# Fitting a nanobody to biotin carboxyl carrier protein

How does a binder grip a surface where greasy and polar groups sit side by side? Burying a hydrocarbon is usually favorable, but burying a polar group costs it its water, and the binder has to offer something in return. That is the problem posed by this patch of strands and loops on the biotin carboxyl carrier protein of bacterial acetyl-CoA carboxylase.

The target: MGTFYAASAPDAAPFVQVGDHVKKGQTVCLMEAMKMMNEVQAPCDCVIEEILQEDGALVSFGEPLLRYREG

The starting nanobody: EVQLVESGGGVVQPGGSLRLSCAASGSSVSGNEVAWYRQAPGKQRELVALIYSSGSINSADSVKGRFTISRVNAKDTVYLQMNSLRPEDTALYYCYMIDFSDGLISFYWGQGTLVTVSS

The two are predicted to dock like this:
């Protein structure tokens, strides 16, 4: 289990929105496990197609967080 | 289904070295974001070292200069080389992966491998 965060804080703007172009290494979300925050950084220059979890959602292993396409 | 498999844990004397391995079944560690976390008795799980898909590395201050994370794509394995081990490094060490396969972002934890530093 982990917690998905779409933003750096509850009142902050999301790291990304659907349709955003992101660069390789850009933070797209946070995952929290056992009170430890981990940045999820884009693996490539890509476009965010879907955000599949809500901010603060509990997520099981293997559940998709985001969908993207390279480009 | 994706499973992370850690290995390489054991009992070692202070000042010794160990190398932990993390491999994935059902997926690959190549191109993914992989980290080692640890949990010592009575403590919260903490980040030890992380290698991003870019190859950039982030390590906890407590292990800098002693532990090195690396990825060997030919073996599809992420390693944690632990040198100059101290009793406070005793913990259950977990592999964690952000999987970017198939245009989806998901995550996985391994079951952990125990490292004990004692004489």
């Amino acid at each position: 289990m982990g917690t998905f965060y779409a933003a750096s804080a509850p009142d902050a703007a999301p790291f990304v929105q659907v349709g955003d172009h992101v660069k390789k290494g850009q933070t797209v979300c946070l995952m929290e496990a056992m009170k430890m925050m981990n940045e999820v950084q884009a693996p490539c220059d890509c476009v965010i197609e879907e955000i599949l979890q809500e901010d603060g959602a509990l997520v099981s292993f293997g559940e998709p967080l985001l969908r993207y396409r390279e480009g | 289904e994706v499973q992370l498999v850690e290995s390489g844990g054991g009992v070692v004397q202070p000042g010794g070295s160990l190398r932990l391995s993390c491999a994935a079944s059902g997926s690959s560690v190549s191109g993914n974001e992989v980290a080692w976390y640890r949990q010592a008795p009575g403590k919260q799980r903490e980040l030890v070292a992380l290698i991003y898909s870019s190859g950039s590395i982030n390590s906890a201050d407590s292990v800098k200069g002693r532990f090195t994370i690396s990825r060997v794509n030919a073996k599809d394995t992420v390693y944690l080389q632990m040198n100059s081990l101290r009793p406070e490094d005793t913990a259950l060490y977990y592999c964690y992966m952000i999987d970017f396969s198939d245009g989806l972002i998901s995550f996985y934890w391994g079951q952990g491998t125990l490292v004990t530093v004692s004489s």

Residues are numbered sequentially along each chain, not by an antibody scheme. Every structure and every change in binding here is computed, not measured. Substitutions are always in the nanobody, and each mutant is made from and compared with the current lead, initially the starting sequence.

## 1. E33L

E33, in CDR1, hydrogen-bonds to the backbone of the target's Q41. How does E33L change predicted binding?

It impairs it, so the starting design stays. Leucine cannot make that bond and only grazes the target's E39, probably too little compensation for the lost polar contact.

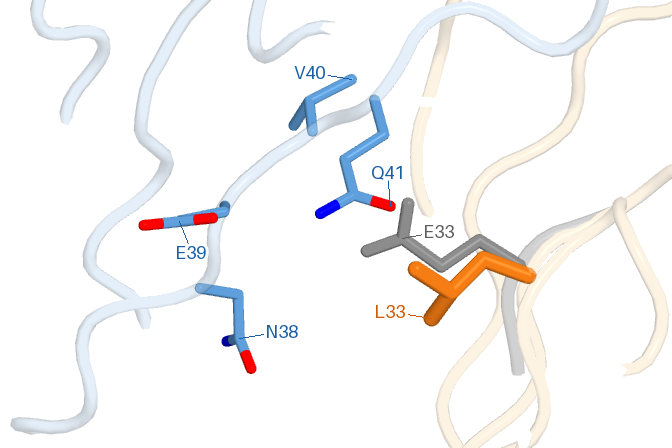
E33L near the target's E39 and Q41, with the old side chain in gray, the new one in orange and target residues in blue. In every panel, a dashed line is a polar contact in that particular model; the description keeps to bonds found in a majority of the models.

## 2. Y96R

Y96, at the base of CDR3, rests against the target's N38. Would Y96R make the modelled binding worse or better?

Better, and this mutant becomes the current lead. Arginine hydrogen-bonds to N38, plausibly suiting that amide better than a ring does. The binder's R45 also gains the target's M36, and its F107 gains N38 and V40. Meanwhile, the binder's E33, Y52 and S53 lose their contacts with the target's Q41 and P43, so those appear dispensable in this arrangement.

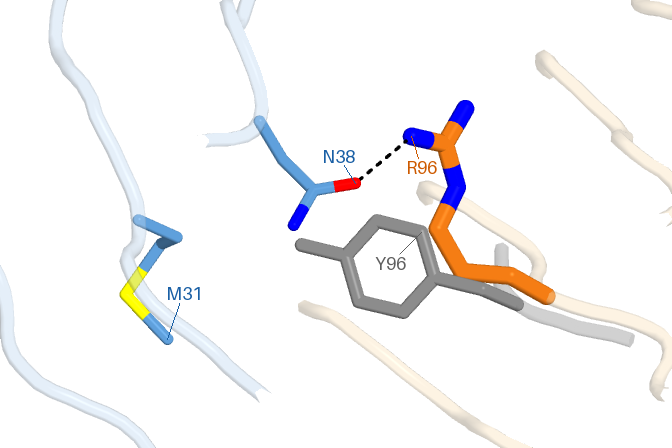
Y96R with the target's M31 and N38.

## 3. F107H

F107, in CDR3, lies against the target's M31, N38 and V40 and makes a backbone hydrogen bond with G62. Is predicted binding enhanced by F107H?

No, it is diminished, and the lead is unchanged. Histidine keeps the backbone bond and M31, but trades N38 and V40 for V59 and F61. A polar ring is probably a poor match for these greasy neighbors.

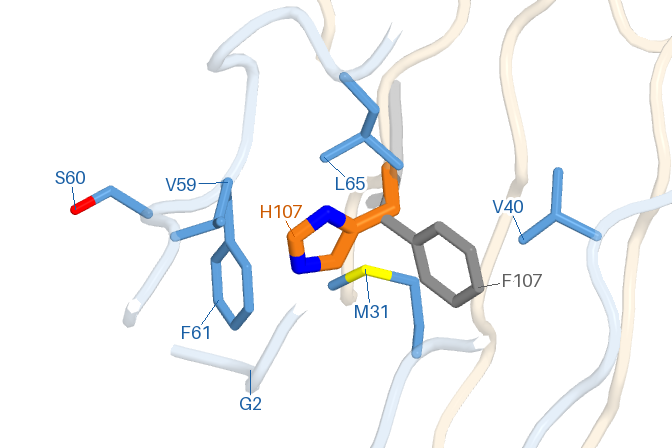
F107H among the target's M31, V40, V59 and F61.

## 4. S54K+L104I

S54, in CDR2, just brushes the target's K24, while L104, in CDR3, lies against P64 and R67. Is S54K+L104I a good idea or a bad one?

Neither, really: predicted binding holds steady, and the pair is not kept. Lysine only skims K24 and P43, and isoleucine keeps leucine's partners. Both substitutions may be nearly neutral, though opposing effects could also cancel.

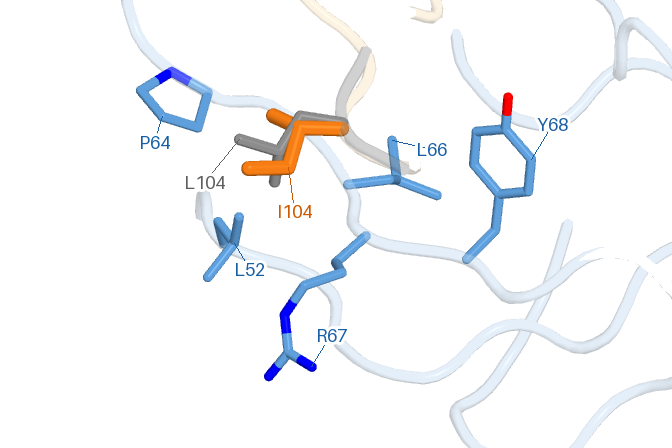
L104I beside the target's P64 and R67.

## 5. S54W+F107D

S54 sits at the fringe near the target's K24, and F107 covers M31, N38 and V40. What does S54W+F107D do to computed binding?

It impairs it severely, and the pair is dropped. No reliable bound structure emerges. Putting a carboxylate into a largely hydrophobic spot is a likely cause, but the bulky tryptophan could contribute too.

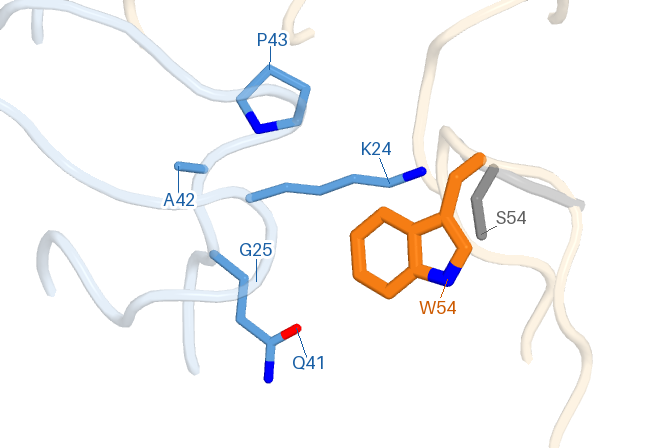
S54W, laid onto the earlier design's pose, near the target's K24, Q41 and P43.

## 6. I98M

I98, in CDR3, presses against the target's V40. Would I98M be expected to bind worse or better?

Worse, so isoleucine stays. Methionine still reaches V40, but the binder's F107 gives up N38 and V40 and picks up F61. A flexible chain may support the local packing less well than a compact, branched one.

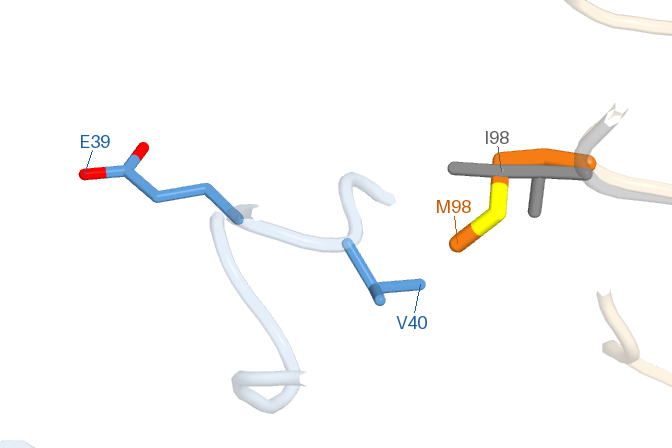
I98M next to the target's E39 and V40.

## 7. I98K

Does I98K, at that same contact with the target's V40, enhance predicted binding?

No, it diminishes it, and the lead stands. Lysine hydrogen-bonds to the target's Q41 and the backbone of E39, but no longer covers V40. The new bonds apparently do not repay the lost hydrophobic fit and the cost of taking water from a charge.

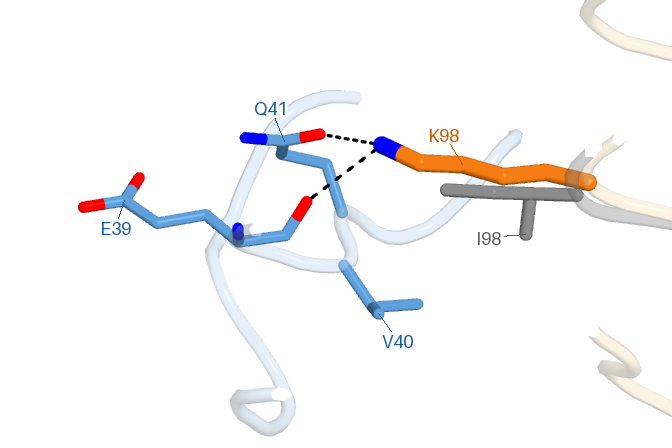
I98K with the target's E39, V40 and Q41.

## 8. F100R

F100, in CDR3, lies against the target's P43, and its backbone hydrogen-bonds to Y68. Is F100R a good move or a bad one?

A very bad one for predicted binding, and it is discarded. The complex can no longer be modelled with confidence. Arginine could in principle keep the backbone bond, so the likelier problem is swapping a flat, nonpolar face for a charge beside the proline.

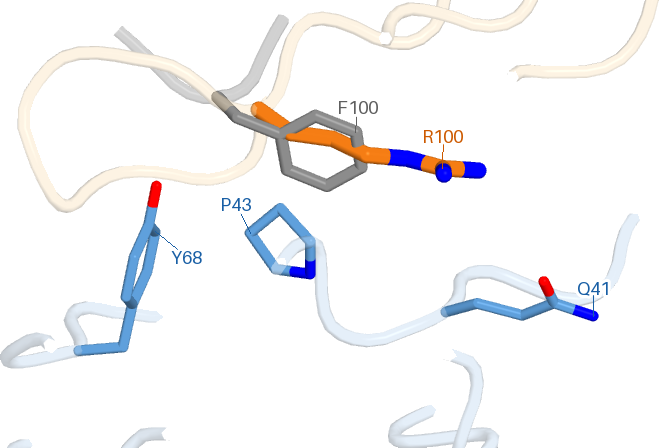
F100R near the target's Q41, P43 and Y68.

## 9. I105M+F107Y

I105, in CDR3, touches the target's V40, L66 and Y68 and pairs its backbone with L65 and L66. F107 meets the target's M31, N38 and V40. How does I105M+F107Y affect modelled binding?

It weakens it, and neither substitution is kept. Methionine retains the backbone bonds and Y68, but its side chain leaves V40 and L66 for V28. Tyrosine hydrogen-bonds to N38 while the binder's R96 loses its own bond there, so one bond may merely replace another. Either substitution could be responsible.

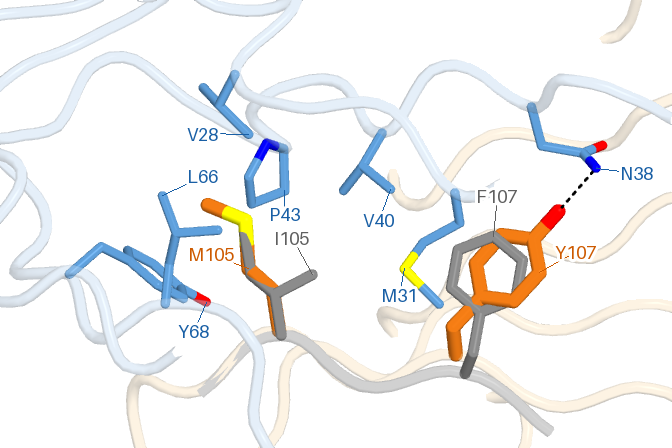
I105M+F107Y with the target's V28, M31, N38, L66 and Y68.

## 10. G103D+Y108L

In CDR3, G103 makes a backbone hydrogen bond with the target's Y68, and Y108 rests on G62. Would G103D+Y108L leave predicted binding worse or better?

Better, and both substitutions join the current lead. Each new residue keeps its predecessor's contact. The binder's I105 and F107 lose touch with the target's V40, while F107 gains F61. These contacts do not explain the improvement, and neither substitution can be credited alone.

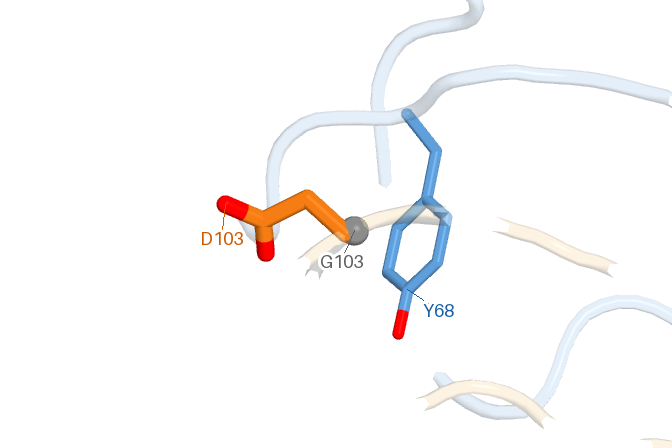
G103D beside the target's Y68.

## 11. F107L

F107 now touches the target's M31, N38 and F61, with its backbone still bonded to G62. Is computed binding enhanced by F107L?

Yes, and this mutant becomes the current lead. Leucine keeps M31, N38 and the backbone bond, while giving up F61. Set beside the histidine result, this suggests that the spot favors nonpolar character but has no need for a ring.

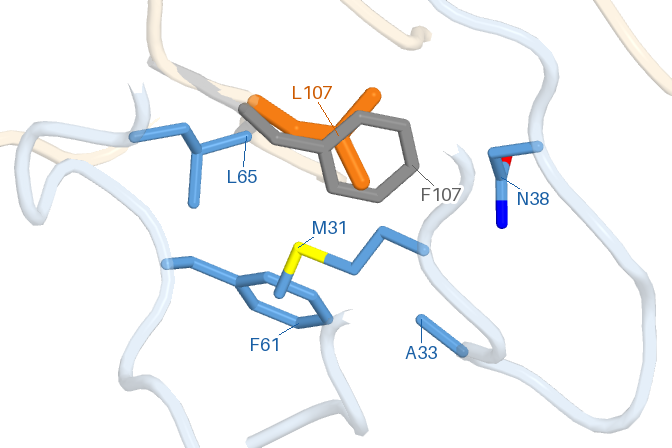
F107L among the target's M31, A33, N38 and F61.

## 12. R96I

In the current lead, R96 only grazes the target's N38 and E39. Is R96I a good idea or a bad one?

A bad one: predicted binding drops sharply, so arginine stays. The nanobody shifts, leaving isoleucine in faint contact with the target's M34. The binder's R45, S106 and L107 lose M36, G62 and N38 respectively, and new contacts elsewhere do not make up for it. Arginine may help set the pose, perhaps through its reach and its attraction to the acidic E39.

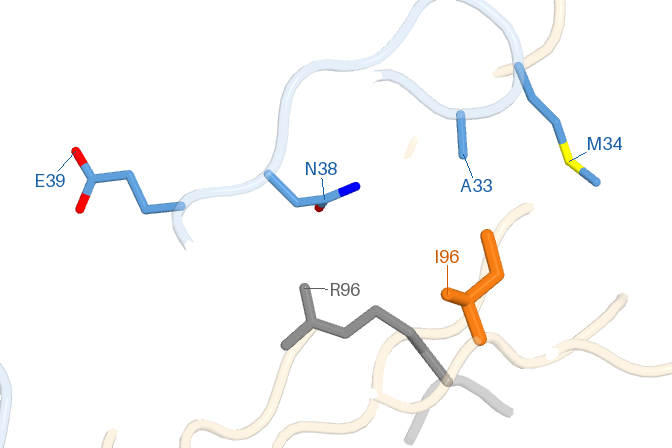
R96I near the target's M34, N38 and E39.

## 13. I105D

I105 pairs its backbone with the target's L65 and L66, and its side chain lies against L66 and Y68. What happens to predicted binding with I105D?

It is badly impaired, and the lead is unchanged. The model finds no convincing way to seat the nanobody. Aspartate would bring a charge to a hydrophobic surface, and it also favors strand geometry much less than isoleucine does.

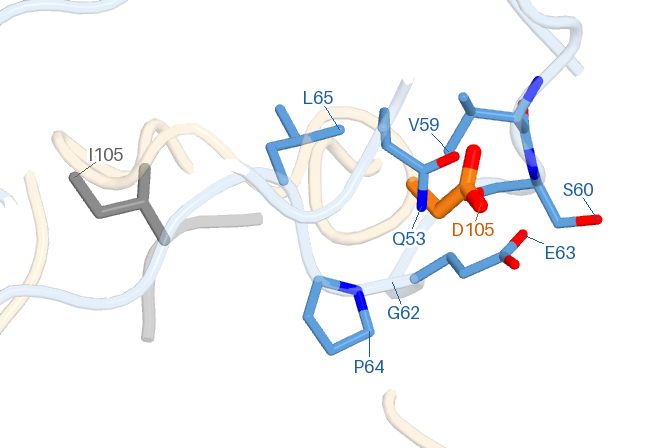
I105D, laid onto the earlier design's pose, with the target's E63, P64 and L65.

## 14. L108H

L108 rests on the target's G62. Would L108H make the expected binding worse or better?

Worse, so leucine remains. Histidine touches the same glycine, and the contacts alone do not account for the difference. Its polar ring may simply be more costly to shield from water.

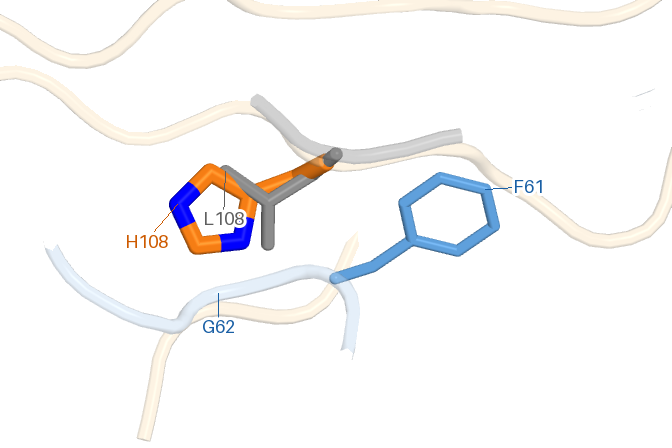
L108H beside the target's F61 and G62.

## 15. I98F+L104H

I98 contacts the target's V40, and L104 contacts P64 and R67. Does I98F+L104H enhance modelled binding?

No, it greatly diminishes it, and the pair is dropped. Both new residues keep the old partners, so the contacts offer no explanation. Phenylalanine may be too bulky, or histidine too polar, but this mutant cannot separate the two.

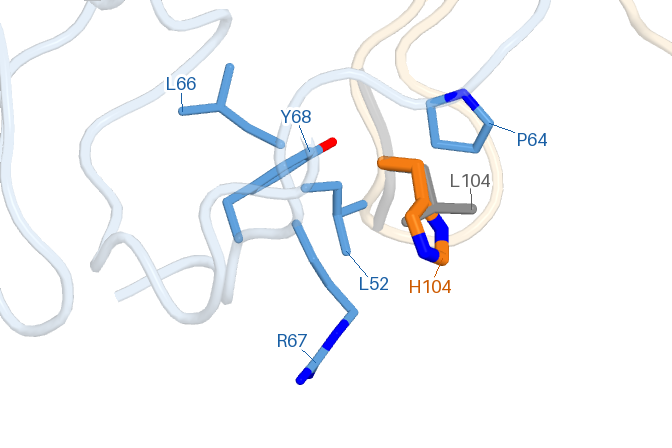
L104H with the target's P64 and R67.

## 16. I105G

I105 combines side-chain contact with the target's L66 and Y68 and backbone bonds to L65 and L66. Is I105G a good move or a bad one?

A bad one: predicted binding falls steeply, no dependable complex emerges, and isoleucine stays. Glycine adds no charge, so the aspartate result probably reflects more than charge alone. The branched side chain seems to matter itself, covering the target and holding the backbone extended.

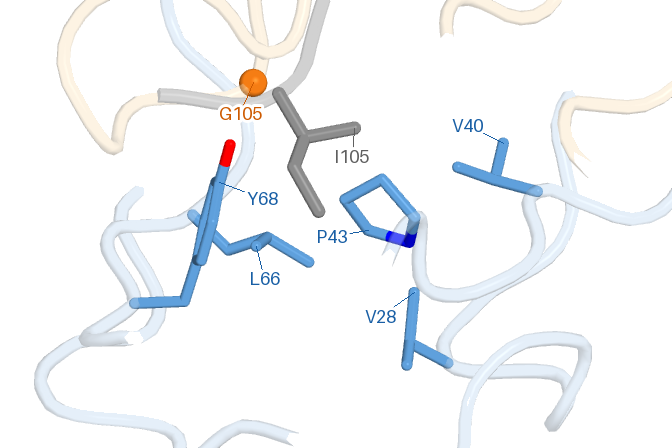
I105G near the target's V28, V40, L66 and Y68.

## 17. R96G

R96 lightly touches the target's N38 and E39. How does R96G alter computed binding?

It impairs it severely, and the lead is retained. No trustworthy bound arrangement is found. Together with the isoleucine result, this suggests that a long, polar side chain here matters more than its faint contacts imply, possibly by also supporting the base of CDR3.

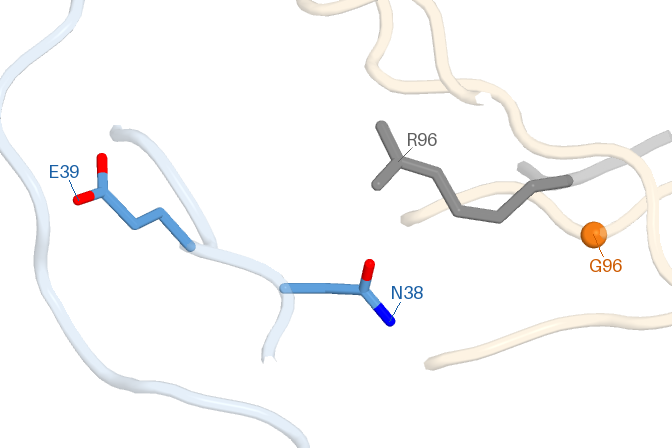
R96G near the target's N38 and E39.

## What this target wants

The best design overall carries Y96R+G103D+F107L+Y108L. It is predicted to bind far better than the starting nanobody, and its interface is modelled with confidence.

Its sequence: EVQLVESGGGVVQPGGSLRLSCAASGSSVSGNEVAWYRQAPGKQRELVALIYSSGSINSADSVKGRFTISRVNAKDTVYLQMNSLRPEDTALYYCRMIDFSDDLISLLWGQGTLVTVSS

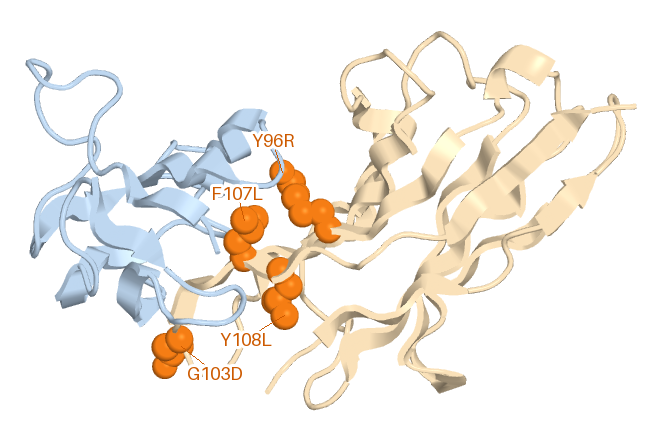
The whole final complex, with the target in pale blue, the binder in pale orange and side chains that differ from the start as orange spheres.

The predictions favor an interface carried by CDR3, with backbone hydrogen bonds from the binder's D103, I105 and L107 to the target's Y68, L65, L66 and G62. The framework adds support, with the binder's Y37, R45 and W109 gathered around the target's M34, M36, N38 and F61.

Along CDR3, the favored side chains are mostly hydrophobic and closely sized: isoleucine at 98 against the target's V40, phenylalanine at 100 against P43 and Y68, isoleucine at 105 against L66 and Y68, and leucine at 107 against M31 and N38. Leucine also does better than histidine at 108, and position 104 appears to accept leucine or isoleucine. Position 96 favors arginine, near the target's N38 and E39. Aspartate at 103 is supported only in combination with Y108L.

The predictions argue against charges at 98, 100 and 105, histidine at 107 or 108, and shortening the side chains at 96 or 105. Above all, they disfavor giving up a snug hydrophobic contact just to gain a hydrogen bond.